The target was the CHASE3 domain-containing protein from Cytobacillus praedii, possibly a single domain of it.

Target sequence: MTGTPVCWTKMFKSFLSFKDFKEDLMIESDGIRGYLLSGDSIYLTDYDMARKRLHQRIEELMKTTVDNDAKQIVTELRNLHTNFEDISDSAIKFKITNNEAS

Starting minibinder: NATMELASMVTEMIVNMPELTAEEIIRAIEEFYERVKRTDPRAARHAERLIELLEGGASGIEVLVEVDGQLPDDKEHLLERLFGGESA

This is the structural model for those sequences.
Amino acid sequence: MTGTPVCWTKMFKSFLSFKDFKEDLMIESDGIRGYLLSGDSIYLTDYDMARKRLHQRIEELMKTTVDNDAKQIVTELRNLHTNFEDISDSAIKFKITNNEAS
Amino acid sequence: NATMELASMVTEMIVNMPELTAEEIIRAIEEFYERVKRTDPRAARHAERLIELLEGGASGIEVLVEVDGQLPDDKEHLLERLFGGESA
Repeated sequence: MTGTPVCWTKMFKSFLSFKDFKEDLMIESDGIRGYLLSGDSIYLTDYDMARKRLHQRIEELMKTTVDNDAKQIVTELRNLHTNFEDISDSAIKFKITNNEAS
Repeated sequence: NATMELASMVTEMIVNMPELTAEEIIRAIEEFYERVKRTDPRAARHAERLIELLEGGASGIEVLVEVDGQLPDDKEHLLERLFGGESA
């Protein structure tokens, strides 16, 4: 990735994808943290919508990334996202259980 | 990768092992820190931050908030490697 420039069309799409990707990461993170701190379900809505968009963006990257080094990075990203979802779901269930117990 | 292992370990201890004391959780994180400090400095910094929270008396929810907050850092790092490869 870093040693060989992609064509200008792929660089342009990558720039737009990068900006959108970062925005969705922020929305996802703010959503889960907002929910854990407040219990307000509007944050879960934000989390779930951003999570689904991130899944779609990662799968698009898997389809369109041909360079082996870049593909390895995308694979790591997909693994981190899947594990993030699992960890976040556990934290959400913990929050719900604690709210019900008190 | 190592950050995710840390997050999974700490989440498991808080969610599924409520009998553990903060001291026991700190020791587990310290062992993790020692295993990764030379090979994954980002994961080591994350472990240090969790130890600081626990030493300060953070609740389980507060620790889980930090755990979830640490995970985007590694995703952002991977995105920067993927999209922004020429920085110097």

All structures and binding outcomes here were computed, not measured.

Once K75L was introduced into the binder's fourth helix, the predicted interaction persisted essentially unaltered. K75 had lain against target L25, L77, L80 and F84 and formed a salt bridge with E28. Leucine gave up the bridge and L77 but reached H81, so a better nonpolar fit may have offset the lost charge pair. The starting design remained the running best.

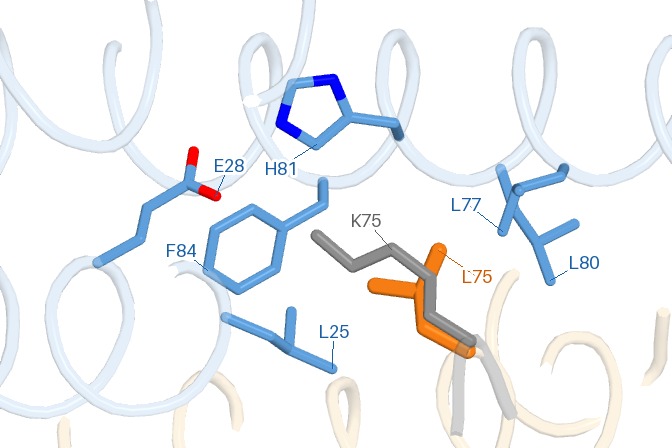
K75L is shown with target L25, E28, L77, L80, H81 and F84, with the old side chain gray, the new one orange and target residues blue. Throughout, dashed lines are the polar contacts of just the one model drawn; the text counts only contacts that most of the models share.

The D68S candidate's predicted affinity rose above the running best. In helix 4, D68 had sat against target I32 and F84 and hydrogen-bonded to S88. Serine touched I32 and R33 instead, while binder P72 reached target S29 and binder K75 gained a hydrogen bond to target H81. Removing a negative charge from largely nonpolar surroundings plausibly outweighed the lost bond. D68S was carried forward.

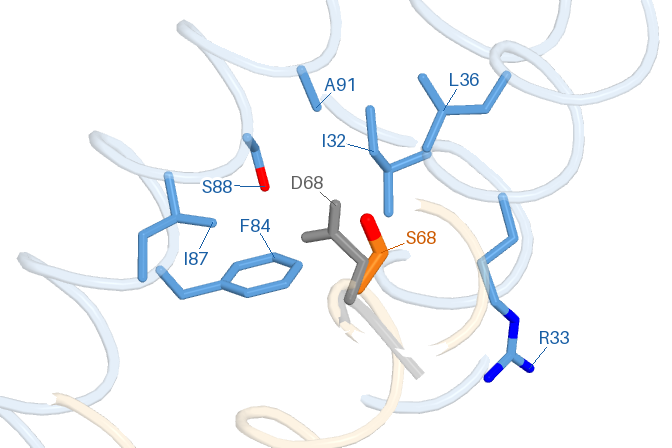
D68S is shown with target I32, R33, F84 and S88.

The sequence containing L78F and L82F was predicted to bind the target far more loosely. Late in helix 4, L78 had rested on target I73, E76, L77 and L80, and L82 on L61, A70 and V74. The candidate could not be placed reliably, so its contacts were unknown. The rigid rings may have been too bulky, though neither could be blamed individually. Both swaps were dropped.

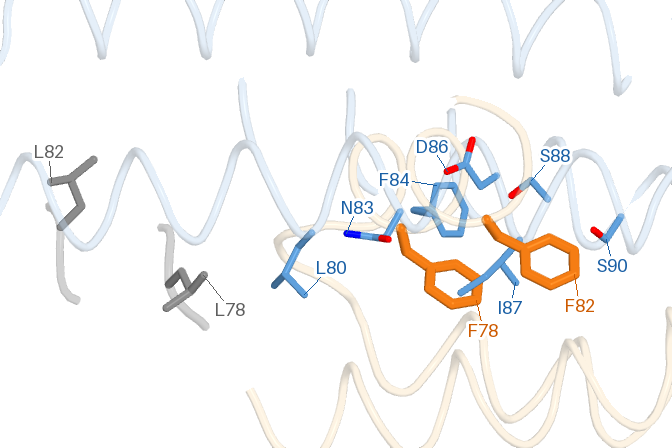
L78F and L82F are laid onto the earlier design's pose, with target L80, N83, F84 and I87 drawn.

With D74E and K75I adopted, the target was held more tightly in the model. Binder position 74 only grazed target L80, before and after. Isoleucine at 75 kept the lysine's contacts with target L25, L77, L80 and H81 but lost its polar bonds to E28 and H81. Binder L71 also reached target N83, and binder P72 reached target L25. A branched hydrocarbon may have suited this leucine-rich patch, but leucine had brought no gain earlier, and neither swap was tested alone. Both entered the running best.

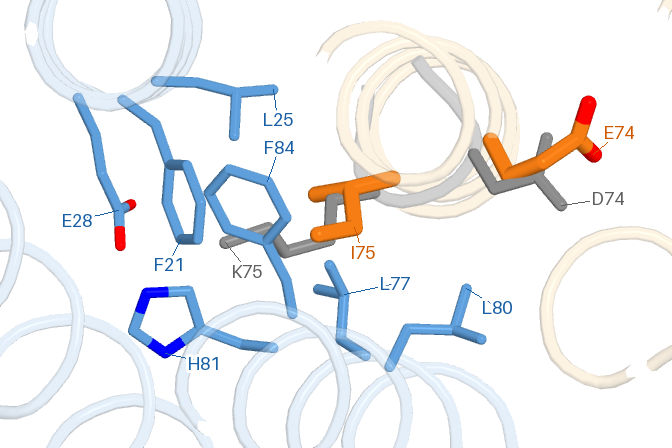
D74E and K75I are shown with target L25, E28, L77, L80 and H81.

Upon L64N, the modelled complex formed less readily. L64, early in helix 4, had covered target A91 and F94, whereas asparagine kept only A91. Binder L71 also lost target N83. A polar amide was probably a poor substitute for leucine against an aromatic ring, and L64 was retained.

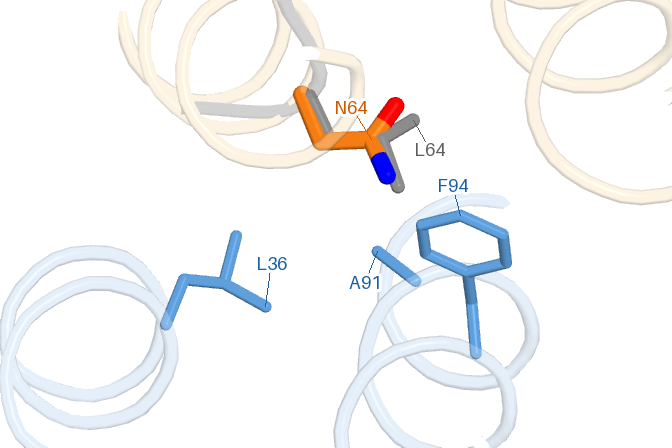
L64N is shown with target L36, A91 and F94.

The predicted binding of the E80N and R81Q candidate paralleled the running best. Near the end of helix 4, E80 had leaned on target F18 and R81 on target I73. The shorter, neutral replacements only brushed those residues, with N80 also skimming target K22. These contacts seemed to contribute little, and the pair was not kept.

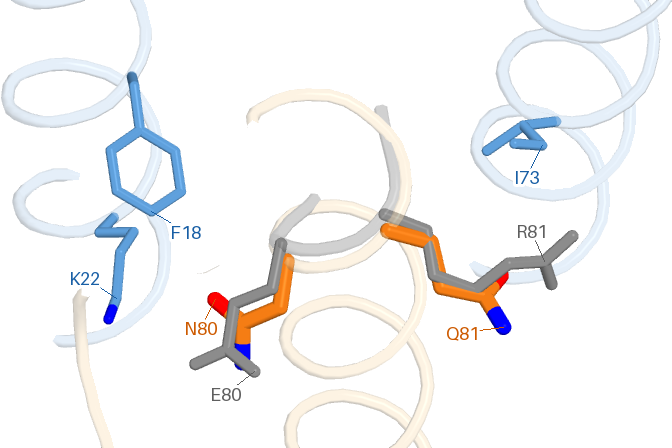
E80N and R81Q are shown with target F18, K22 and I73.

Once T11W and I75M were introduced, the predicted interaction weakened sharply. Methionine kept the contacts of I75 with target L25, L77, L80 and H81. In helix 1, T11 had touched target I87, and tryptophan extended to S90 and A91. Nearby, binder I14, I61 and L64 lost target F94, K95 and A91, respectively. This suggested that the large ring pried its neighbours away, although a cost from methionine could not be excluded. Both were discarded.

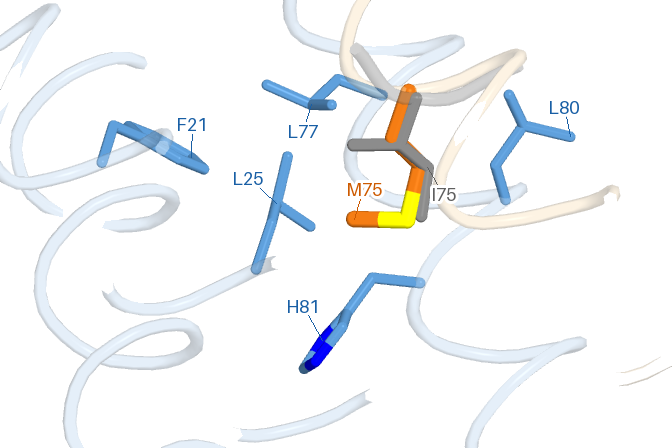
I75M is shown with target F21, L25, L77, L80 and H81.

The P72K and L78A candidate's computed affinity climbed above the running best. Lysine kept the proline's contacts with target L25 and S29 but left F84. Alanine lost target E76 and only grazed I73, L77 and L80. Meanwhile binder A7 and L71 gained target I87, and binder S8 hydrogen-bonded to target N83. Removing a proline may have relaxed helix 4, or the smaller residue at 78 may have let the binder settle closer. The effects could not be separated, and both swaps were carried forward.

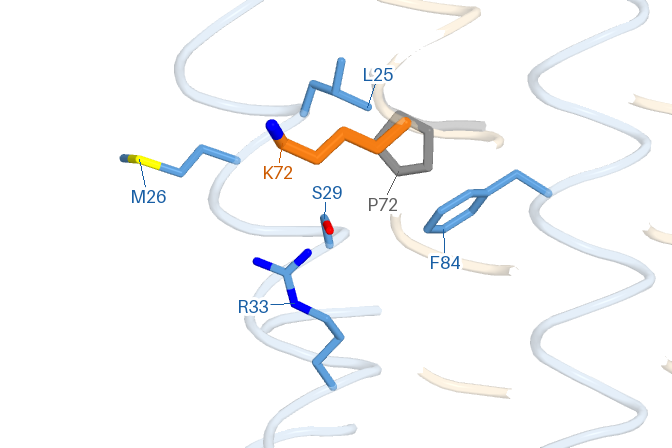
P72K is shown with target L25, S29 and F84.

The sequence containing I14L and F83T bound with about unchanged tightness in the prediction. Leucine in helix 1 loosened the contact that I14 had made with target F94. At the end of helix 4, threonine kept target F18 but lost the ring's reach to S14 and S17. Binder I75 gained target F21, perhaps compensating. Neither swap was retained.

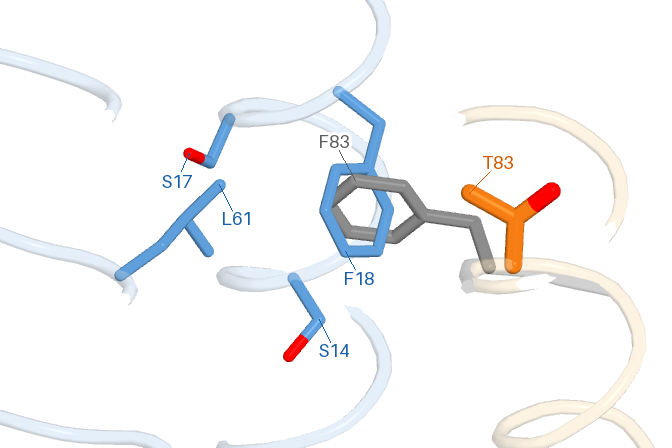
F83T is shown with target S14, S17 and F18.

With V65W and S68Y in place, the target was predicted to be held much more weakly. V65 had nestled against target R33, L36 and L37; tryptophan lost L36 but added a backbone hydrogen bond with R33. Where S68 had only skimmed target I32 and F84, tyrosine spread across both, along with L36, I87, S88 and A91, and hydrogen-bonded to I87 and S88. However, binder N1, M4 and A7 lost target E76, N79 and I87, respectively. The added bulk may have levered helix 1 away despite the richer local contacts. The pair was dropped.

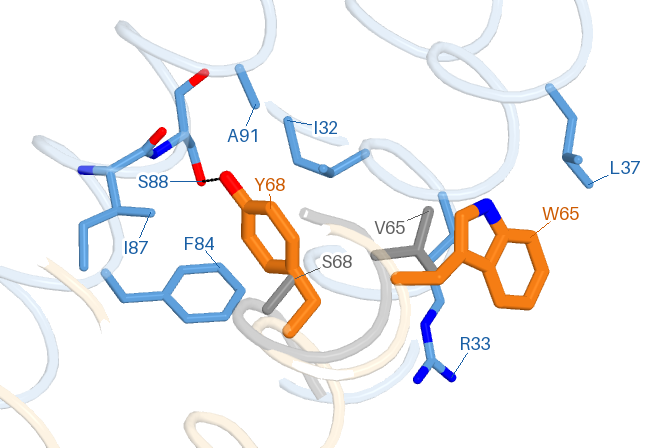
V65W and S68Y are shown with target I32, R33, L37, F84, I87 and S88.

Upon V15R and S68L, the modelled complex formed about as readily. Leucine settled against target I32, F84, I87 and S88, well beyond the serine's light touch. In helix 1, arginine only brushed target S90 and F94, where valine had sat firmly, and binder A7 lost target I87. Gains and losses may have cancelled, and the running best stood.

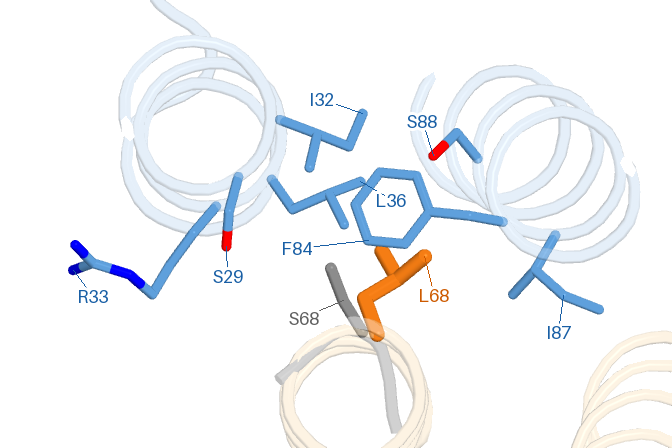
S68L is shown with target I32, F84, I87 and S88.

The A7S and S68H candidate's computed binding matched the running best. Histidine filled the space by target I32, F84, I87 and S88 and hydrogen-bonded to S88. Serine at 7 traded the alanine's contact with target I87 for glancing ones with N83 and I87. Filling the site at 68 again brought no net gain, and neither swap was kept.

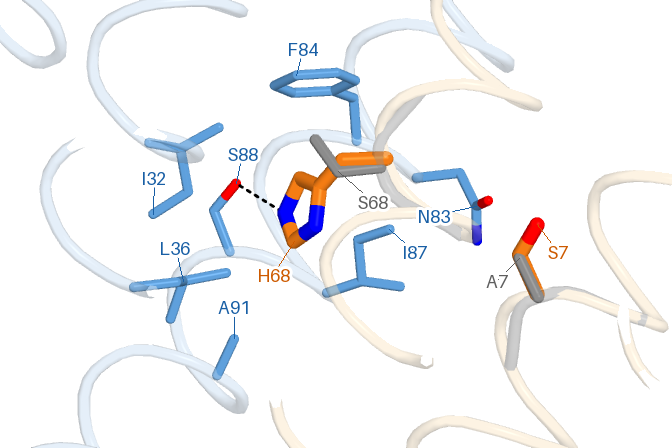
A7S and S68H are shown with target I32, N83, F84, I87 and S88.

Once A7V was introduced, the predicted interaction persisted much as before. Although larger than alanine, valine merely grazed target N83 and I87, suggesting that this helix 1 contact was not decisive. A7 stayed.

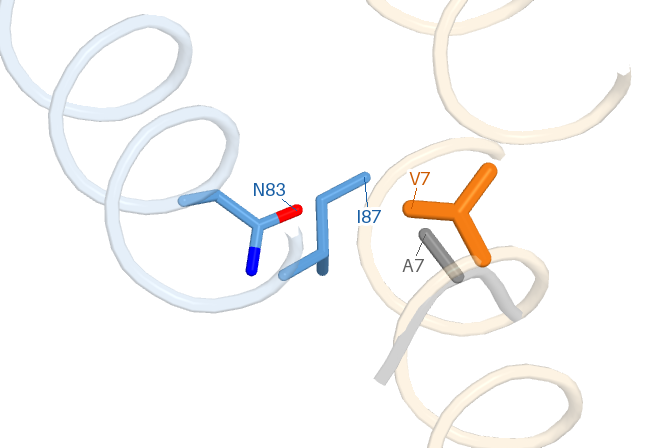
A7V is shown with target N83 and I87.

The E80V candidate's predicted affinity stayed level with the running best. Valine lay against target F18 just as glutamate had, so neither charge nor added nonpolar character seemed to matter much there. It was not adopted.

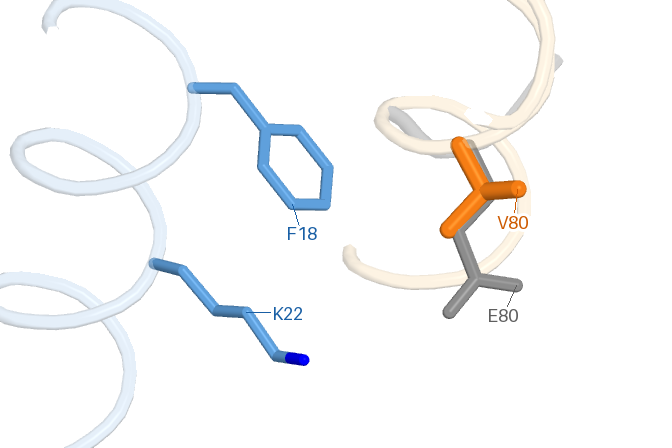
E80V is shown with target F18 and K22.

The sequence containing G69A and R81E was predicted to bind with similar tightness. In helix 4, G69 had skimmed target R33, while alanine made no lasting contact. Glutamate at 81 kept target I73 but lost the arginine's salt bridge to target E76, and binder L79 lost target K22. Tolerance of a charge reversal suggested that the bridge was dispensable. The running best was unchanged.

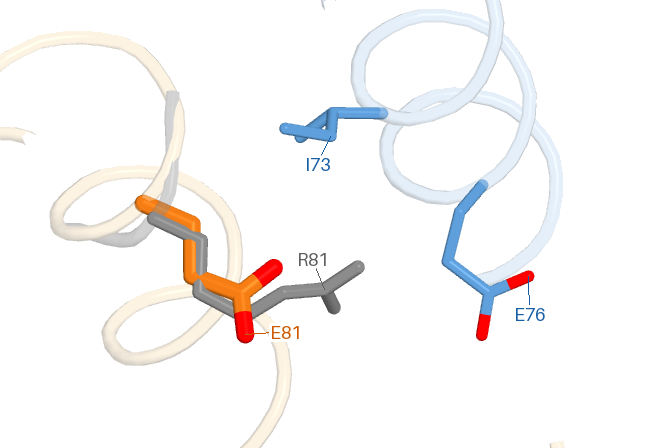
R81E is shown with target I73 and E76.

With N16Y introduced, the target was held about equally tightly in the model. N16, in helix 1, had no persistent target contact, whereas tyrosine hydrogen-bonded to target S90. A bond at the rim may have gained little over bonding to water. The swap was left out.

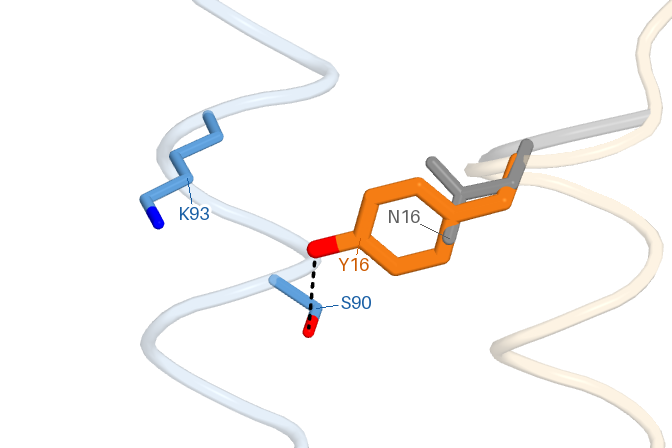
N16Y is shown with target S90 and K93.

Upon M4A and A78V, the predicted complex formed just about as readily. In helix 1, alanine kept target N83 but lost the methionine's contacts with N79 and L80. Valine at 78 pressed on target E76, L77 and L80 more fully than alanine had. Binder F83 gained target F21, while binder A7, S8 and L79 lost target I87, N83 and K22, respectively. The changes may have balanced, and neither swap was kept.

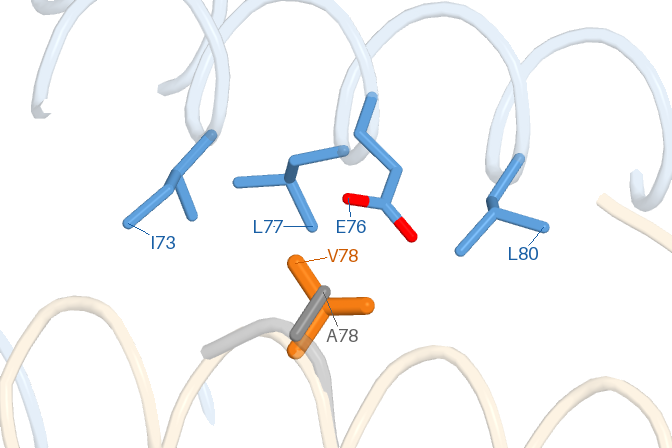
A78V is shown with target I73, E76, L77 and L80.

The S68K candidate's predicted binding paralleled the running best. Lysine reached much further than serine, lying along target I32, F84, I87 and S88 and hydrogen-bonding to S88 and the F84 backbone. Binder V67 gained target I87 and binder F83 gained target F21, but binder A7 and L71 lost I87 and binder L79 lost target K22. Contacts seemed redistributed rather than improved, so S68 stayed.

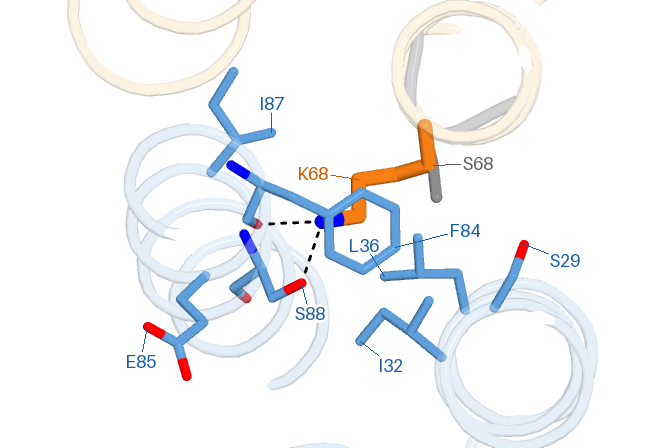
S68K is shown with target I32, F84, I87 and S88.

The best design overall carried D68S, P72K, D74E, K75I and L78A. It was predicted to bind far better than the start, with a confidently modelled interface.

Final sequence: NATMELASMVTEMIVNMPELTAEEIIRAIEEFYERVKRTDPRAARHAERLIELLEGGASGIEVLVEVSGQLKDEIEHALERLFGGESA

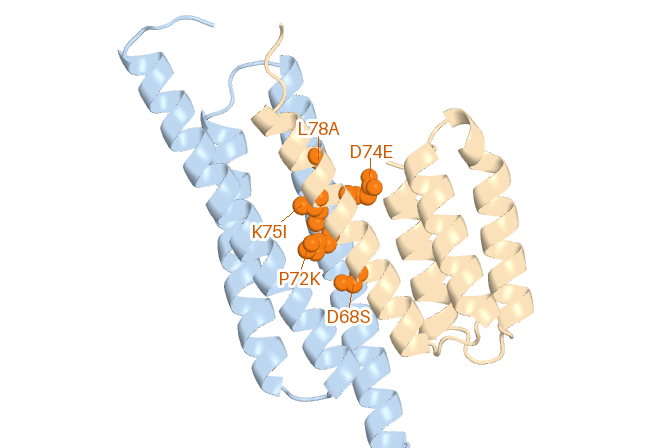
The whole final complex is shown with the target pale blue, the binder pale orange and side chains that differ from the start as orange spheres.

For this target, the predictions favored a binder that laid medium-sized nonpolar side chains along its helices. Binder helix 4 carried most of the interface: I61, L64 and V65 covered target L36, L37, A91 and F94, and L71 met target F84 and I87. Further along, binder I75 sat among target L25, L77 and L80, binder L79 met target F18 and F21, and binder L82 met target L61, A70, I73 and V74. Helix 1 added support along target N83, I87, S90 and F94, with compact residues favored at binder positions 7 and 11.

The predictions also favored serine over aspartate at binder position 68, isoleucine at 75 together with glutamate at 74, and lysine at 72 together with alanine at 78. Binder positions 7, 16, 80 and 81 were permissive, and extra hydrogen bonds alone brought no predicted gain. The changes to avoid were a polar residue at 64 and, with the caveat that each came in a paired swap, large aromatic rings at 11, at 65 and 68, or at 78 and 82.